# Mutating a minibinder against a Thermonema STAS/SEC14 domain-containing protein

The target is a STAS/SEC14 domain-containing protein from Thermonema.

Target sequence: MEKLAENRFMEMWYDYPNETIHFLYKPGVTAEMTDEDFKENLNLYADWAERLQAKRLFVDNRHMQFTISPELQKWVATDIYTRINTIEEIAILLSSDVFAEVATEQALEEIIQVKHLIRVHYFDNKEEAFAWLQGSNSTSAP

Starting binder sequence: MSEAELEEVAEELEDYLRRSRNLSSVSRRIIRELIEMLRDPNPKDPEYLVAFSRDYLERLKAKE

Structure prediction before any mutation:
């Protein structure tokens, strides 16, 4: 994979064969994120998803301890996902923080209301998430 | 507010988990984790936990 970006809270990588952005939250720091940090991260993701015409997003949320507010959940749907027209599938590797986990689910529910065809799946382990993405990619690619 | 209210909410979540036929595996796991937290002998921020758990349960019921 090729590294697209990195900051204090996250890394982004691109898997060219699978046209998948990997968004990886870093351990030990995400409880310190602000709303502005979250928006910056999502704008960076949107910029790269547009540039690459990415088809899939994988989010490693295992270290996510930031709880996305209801306002931010709606902001993602209205401001980020209106910019991105190529994402077909989103896979989330779930956080161990139950509050961050629920907030992530709620944000994805807002996204689906504006992007009805996006398929979302949640995983408890990385191997299952990766296998699901590979299975979907294999099915889509003749 | 305290131990009795924590247990009351835990019981409501447990009853819902038992009765609901339409919960995803993720929602079932979240409910189980909330129950464990509500029944922890030393819960962190119990007022927030109660409020969060009640709100989550209301949102689940609204989807039925």

Every structure and every effect on binding described here is computed, not measured.

## Step 1: K63L

The starting design is the current lead. Its Lys63, in helix 3, forms a salt bridge with target Glu109. With leucine there, the design is expected to be a weaker binder. Leu63 only grazes Glu109, and binder Arg59 loses its hydrogen bond to target Gln106. New contacts from binder Glu33 and Asp55 apparently fail to compensate.

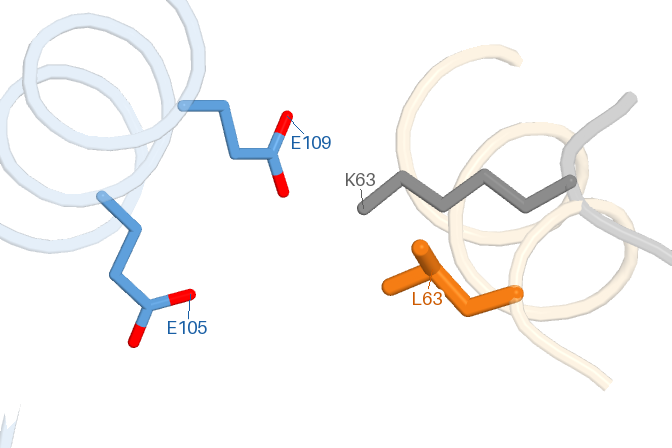
K63L beside target Glu105 and Glu109, with the old side chain gray, the new one orange and target residues blue. Each close-up shows one of several predicted models, with close polar atoms joined by dashes; the description keeps to bonds found in a majority of the models.

## Step 2: I30V and Y56I

Binder Ile30, in helix 2, rests against target Val98, Glu101 and Val102, and Tyr56, in helix 3, also meets Val102. A much weaker binder is expected from this pair. The variant cannot be placed reliably on the target. Smaller side chains may leave Val102 poorly covered, though neither mutation is tested alone.

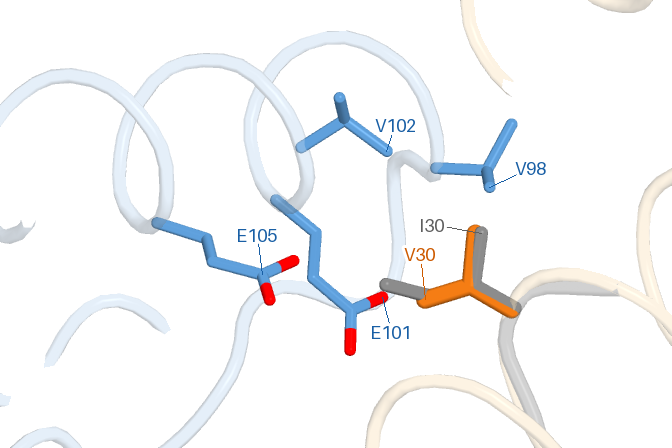
I30V, with the variant laid onto the current lead's pose, near target Val98, Glu101 and Val102.

## Step 3: I30V and Y48M

The same trimming of Ile30 now accompanies a mutation of helix 3's Tyr48, which touches target Phe99. The result is expected to be a weaker binder, and its placement is uncertain. Reduced nonpolar contact at either position could be responsible.

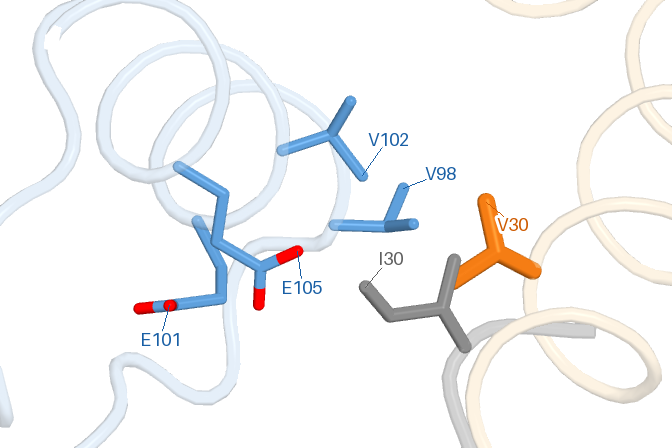
I30V with target Val98, Glu101, Val102 and Glu105.

## Step 4: M37R

Met37, in binder helix 2, lies against target Val98 and Phe99. Arginine here is expected to make a weaker binder. No dependable pose emerges, but a charged group probably suits these hydrophobic neighbors poorly.

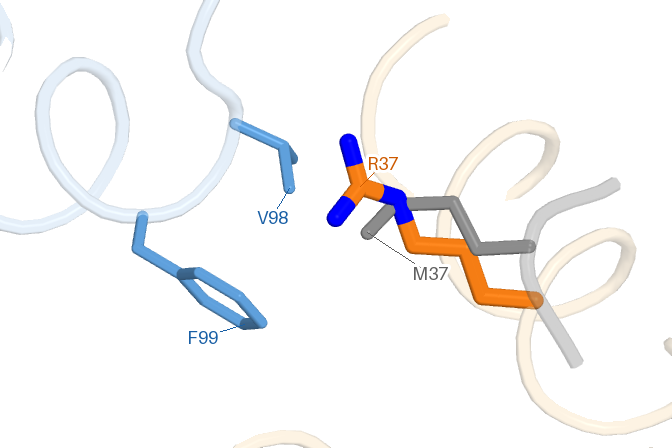
M37R beside target Val98 and Phe99.

## Step 5: D55K

Asp55, in binder helix 3, has no consistent contact with the target. Reversing its charge is expected to give a weaker binder. The modelled complex is uncertain, and contacts do not explain the result.

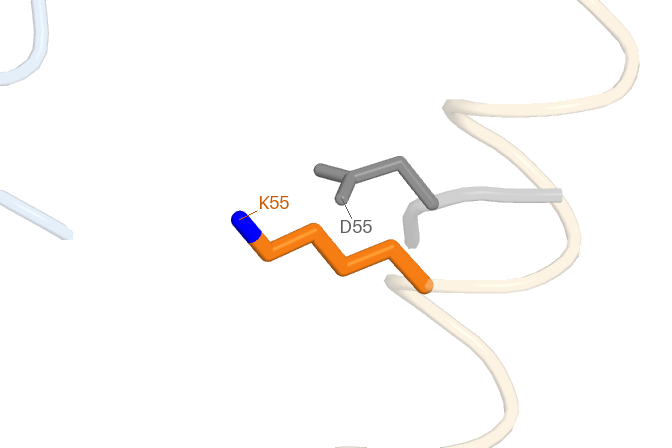
D55K, with no target residue close enough to be drawn.

## Step 6: F52M and Y56F

In binder helix 3, Phe52 touches target Phe99 and Val102, while Tyr56 touches Val102. The double mutant is expected to be a much weaker binder, with no trustworthy pose. Losing the Phe52 ring, the Tyr56 hydroxyl or both may disturb the fit.

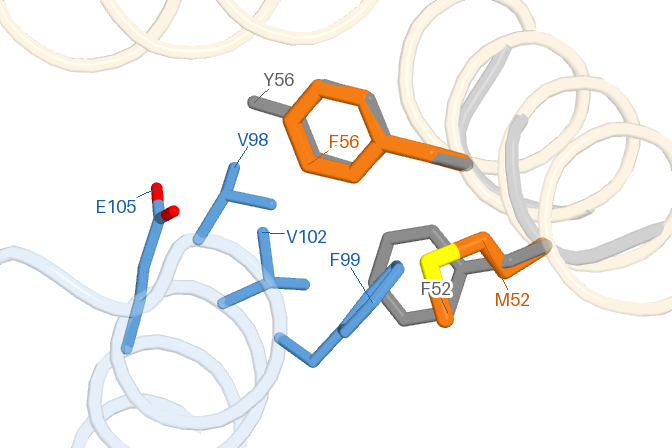
F52M and Y56F, with the variant laid onto the current lead's pose, near target Phe99 and Val102.

## Step 7: L49F and R59K

Binder Leu49, also in helix 3, contacts target Phe99, and binder Arg59 lies along target Gln106 and hydrogen-bonds to it. The expectation for these mutations is a much weaker binder. The pose is unresolved; phenylalanine might crowd Phe99, or the shorter lysine might miss Gln106.

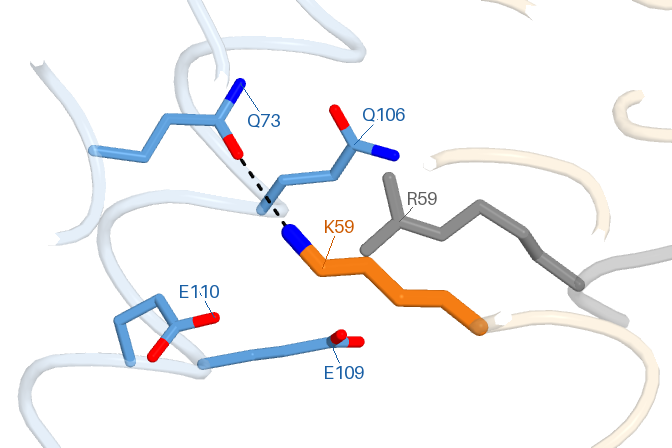
R59K among target Gln73, Gln106, Glu109 and Glu110.

## Step 8: E33S and K63R

Glu33, in binder helix 2, sits near the like charge of target Glu101, while binder Lys63 pairs with target Glu109. This variant is expected to be a weaker binder. Ser33 brushes target Val98, and Arg63 forms salt bridges with target Glu105 and Glu109. The charges look better matched, so the contacts leave the outcome unexplained; serine's low helix propensity is one possibility.

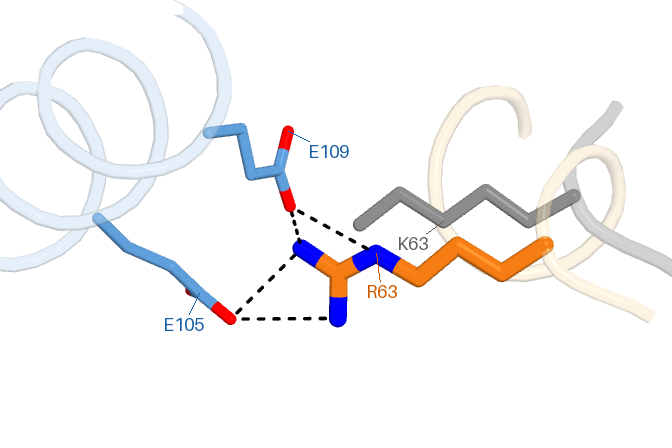
K63R beside target Glu105 and Glu109.

## Step 9: F52V

Binder Phe52, which meets target Phe99 and Val102, now changes alone. Valine is expected to yield a much weaker binder. No reliable placement is found, suggesting that the current lead's arrangement depends on the large ring to fill this space.

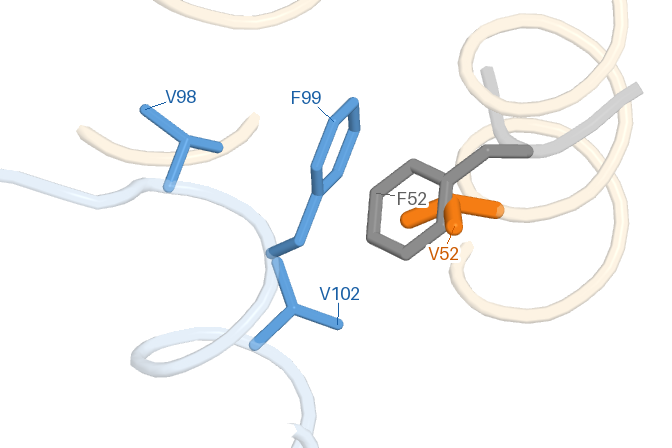
F52V with target Val98, Phe99 and Val102.

## Step 10: F52M and R59Y

These mutations replace the binder's ring against target Phe99 and Val102 and its hydrogen-bond partner for target Gln106. Together they are expected to produce a much weaker binder, whose pose is uncertain. This fits a need for Phe52 in this arrangement, although Tyr59 may contribute.

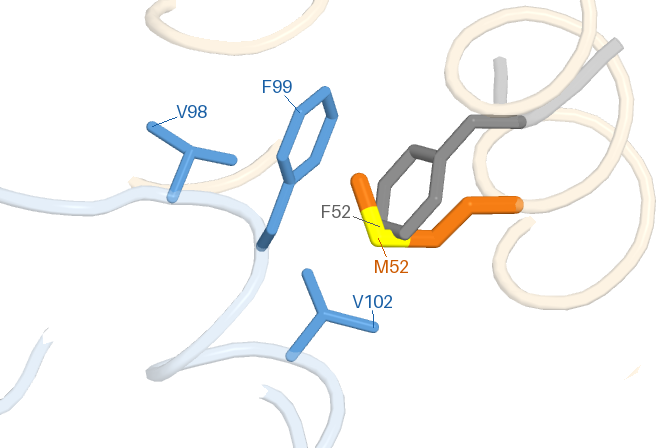
F52M with target Val98, Phe99 and Val102.

## Step 11: M37Q

Glutamine replaces binder Met37, the neighbor of target Val98 and Phe99. The design is expected to be a weaker binder and has no well-defined pose. Since charged and neutral polar replacements both fare poorly, this position probably needs hydrophobic character.

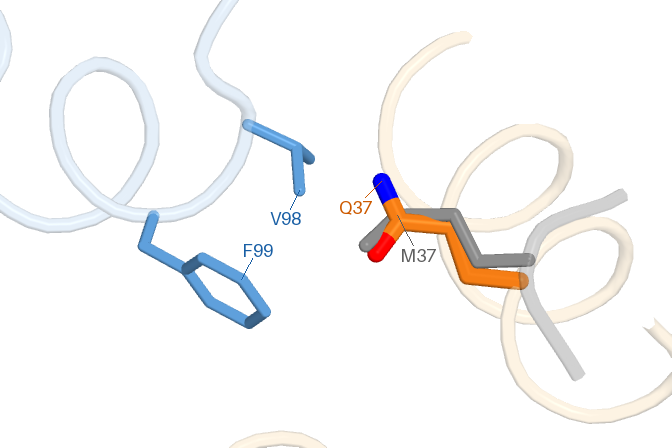
M37Q beside target Val98 and Phe99.

## Step 12: V26R

Val26, in binder helix 2, sits against target Leu94 and Tyr122. With arginine, the design is expected to be a much stronger binder and becomes the current lead. Arg26 keeps the Tyr122 contact and lies against target Glu105, forming a salt bridge. A long, positive side chain likely suits this acidic stretch, enough to outweigh the loss of binder Arg29's salt bridge to target Asp124 and binder Arg59's hydrogen bond to target Gln106.

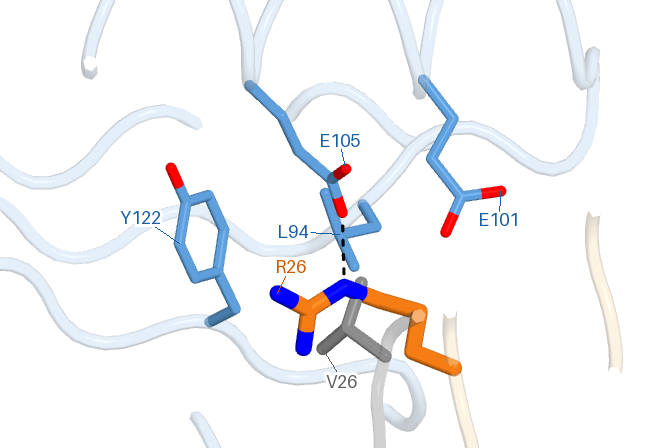
V26R among target Leu94, Glu101, Glu105 and Tyr122.

## Step 13: L49K

In the current lead, now carrying Arg26, Leu49 touches target Phe99. Lysine in its place is expected to make a much weaker binder. Lys49 still meets Phe99, so the cost may come from holding a charge in nonpolar surroundings in this arrangement.

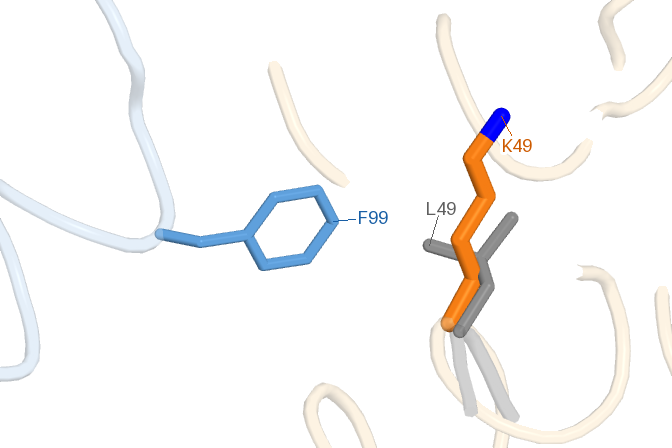
L49K beside target Phe99.

## Step 14: L34M

Leu34, in binder helix 2, makes only glancing contact with target Val98 and Phe99. A much weaker binder is expected with methionine. Met34 skims target Val102 instead, while binder Arg26 leaves target Tyr122 and gains a salt bridge with target Glu101. The flexible methionine seems to find no snug site here.

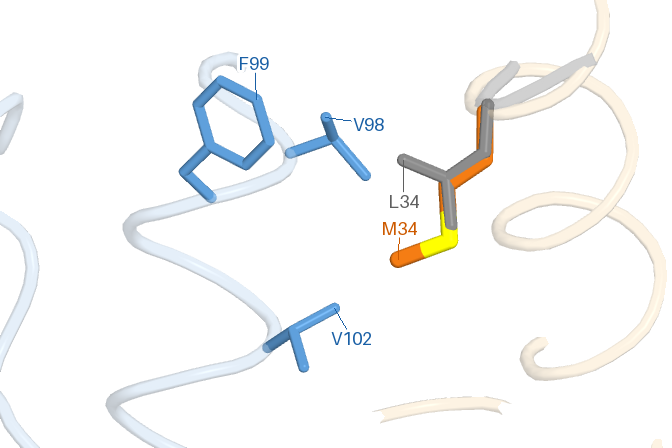
L34M with target Val98, Phe99 and Val102.

## Step 15: D55T

Binder Asp55 lightly touches target Gln106 in the current lead. The threonine variant is expected to be a much weaker binder. Thr55 makes the same faint contact, so the interface offers no explanation, though a beta-branched residue may strain the helix.

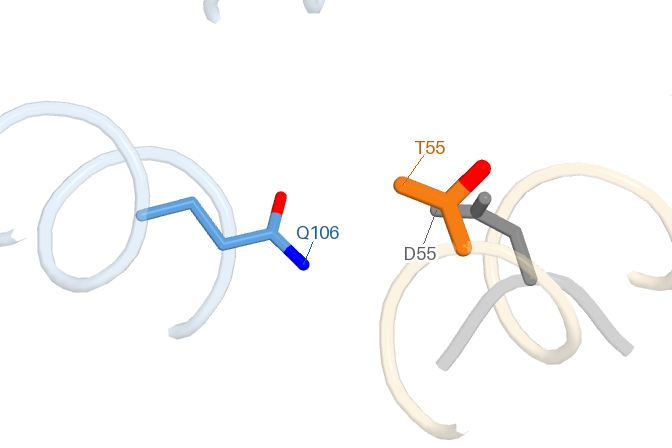
D55T beside target Gln106.

## Step 16: L49K and F52V

Binder Leu49 and Phe52 both contact target Phe99, and Phe52 also meets target Val102. Mutated together, they are expected to give a stronger binder, which becomes the current lead.

Lys49 stays against Phe99. Val52 touches target Phe99, Val102 and Ala103, and its backbone hydrogen-bonds to target Gln106. Binder Leu34 settles onto target Val98 and Phe99, and binder Arg26 trades its contact with target Tyr122 for a salt bridge with Glu101. Binder Tyr48 leaves Phe99, and binder Lys63 loses target Glu109.

Each mutation alone is predicted to be very damaging, L49K with Arg26 present and F52V in the starting design. The widespread changes suggest that the binder shifts, with the smaller valine letting helix 3 approach in a way that accommodates lysine.

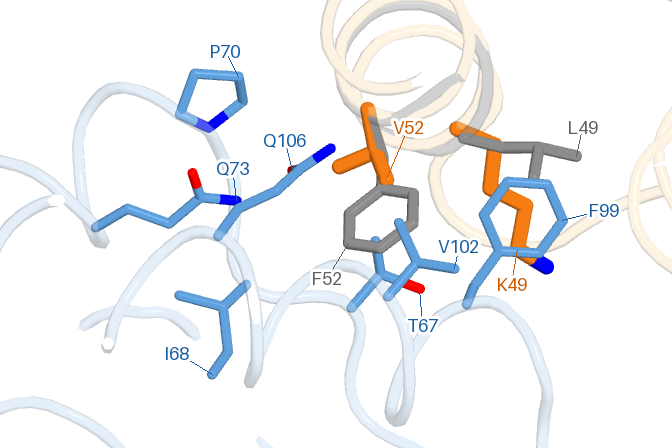
F52V and L49K, with the old binder laid onto the new pose, near target Thr67, Phe99, Val102 and Gln106.

## Step 17: L34M

Binder Leu34 now rests against target Val98 and Phe99. This time, methionine is expected to make a stronger binder, and the mutation is kept. Met34 retains both contacts, while binder Lys44 loses a hydrogen bond to the backbone of target Ala31 and binder Arg59 loses its packing against target Glu109. These changes do not explain the gain, but the contrast with step 14 suggests that the shifted interface fits methionine better.

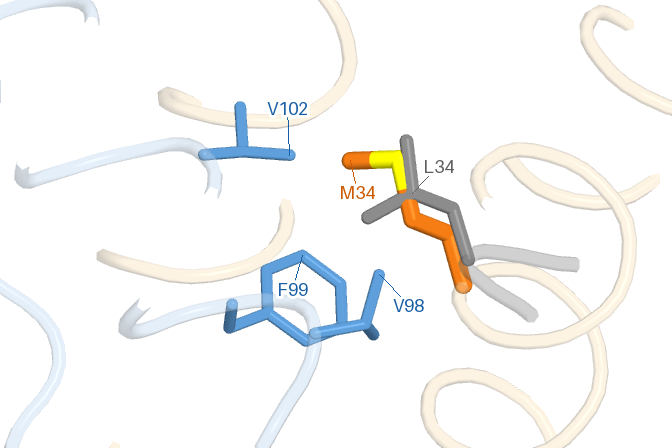
L34M near target Val98, Phe99 and Val102.

## The final design

The best design carries V26R, L34M, L49K and F52V. It is expected to be a much stronger binder than the start, and its interface is modelled with confidence.

Final binder sequence: MSEAELEEVAEELEDYLRRSRNLSSRSRRIIREMIEMLRDPNPKDPEYKVAVSRDYLERLKAKE

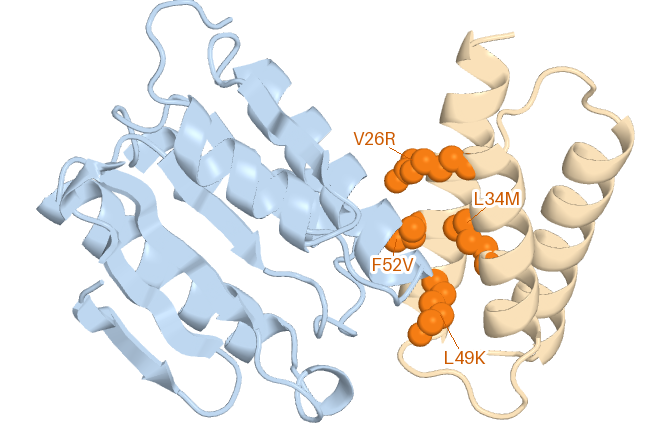
The whole final complex, with the target pale blue, the binder pale orange and side chains that differ from the start as orange spheres.

## What this target wants from a binder

The predictions favor hydrophobic cover for target Val98, Phe99 and Val102, supplied by binder Ile30, Met34, Met37, Leu38, Val52 and Tyr56. Beside that patch, they favor long, positive side chains. Binder Arg26, the clearest single gain, pairs with target Glu101 and Glu105, binder Arg29 with Glu101, and binder Arg59 with target Glu109 and Glu110. At another edge, binder Tyr48 hydrogen-bonds to target Asp35 and touches target Thr67 and Ser69.

In the backgrounds tried, the predictions disfavor polar residues at binder position 37, leucine at 63, and lysine or threonine in place of Asp55. Positions 34, 49 and 52 are best chosen as a set: Lys49 and Val52 are favored together in a design carrying Arg26, and Met34 only once that pair is present.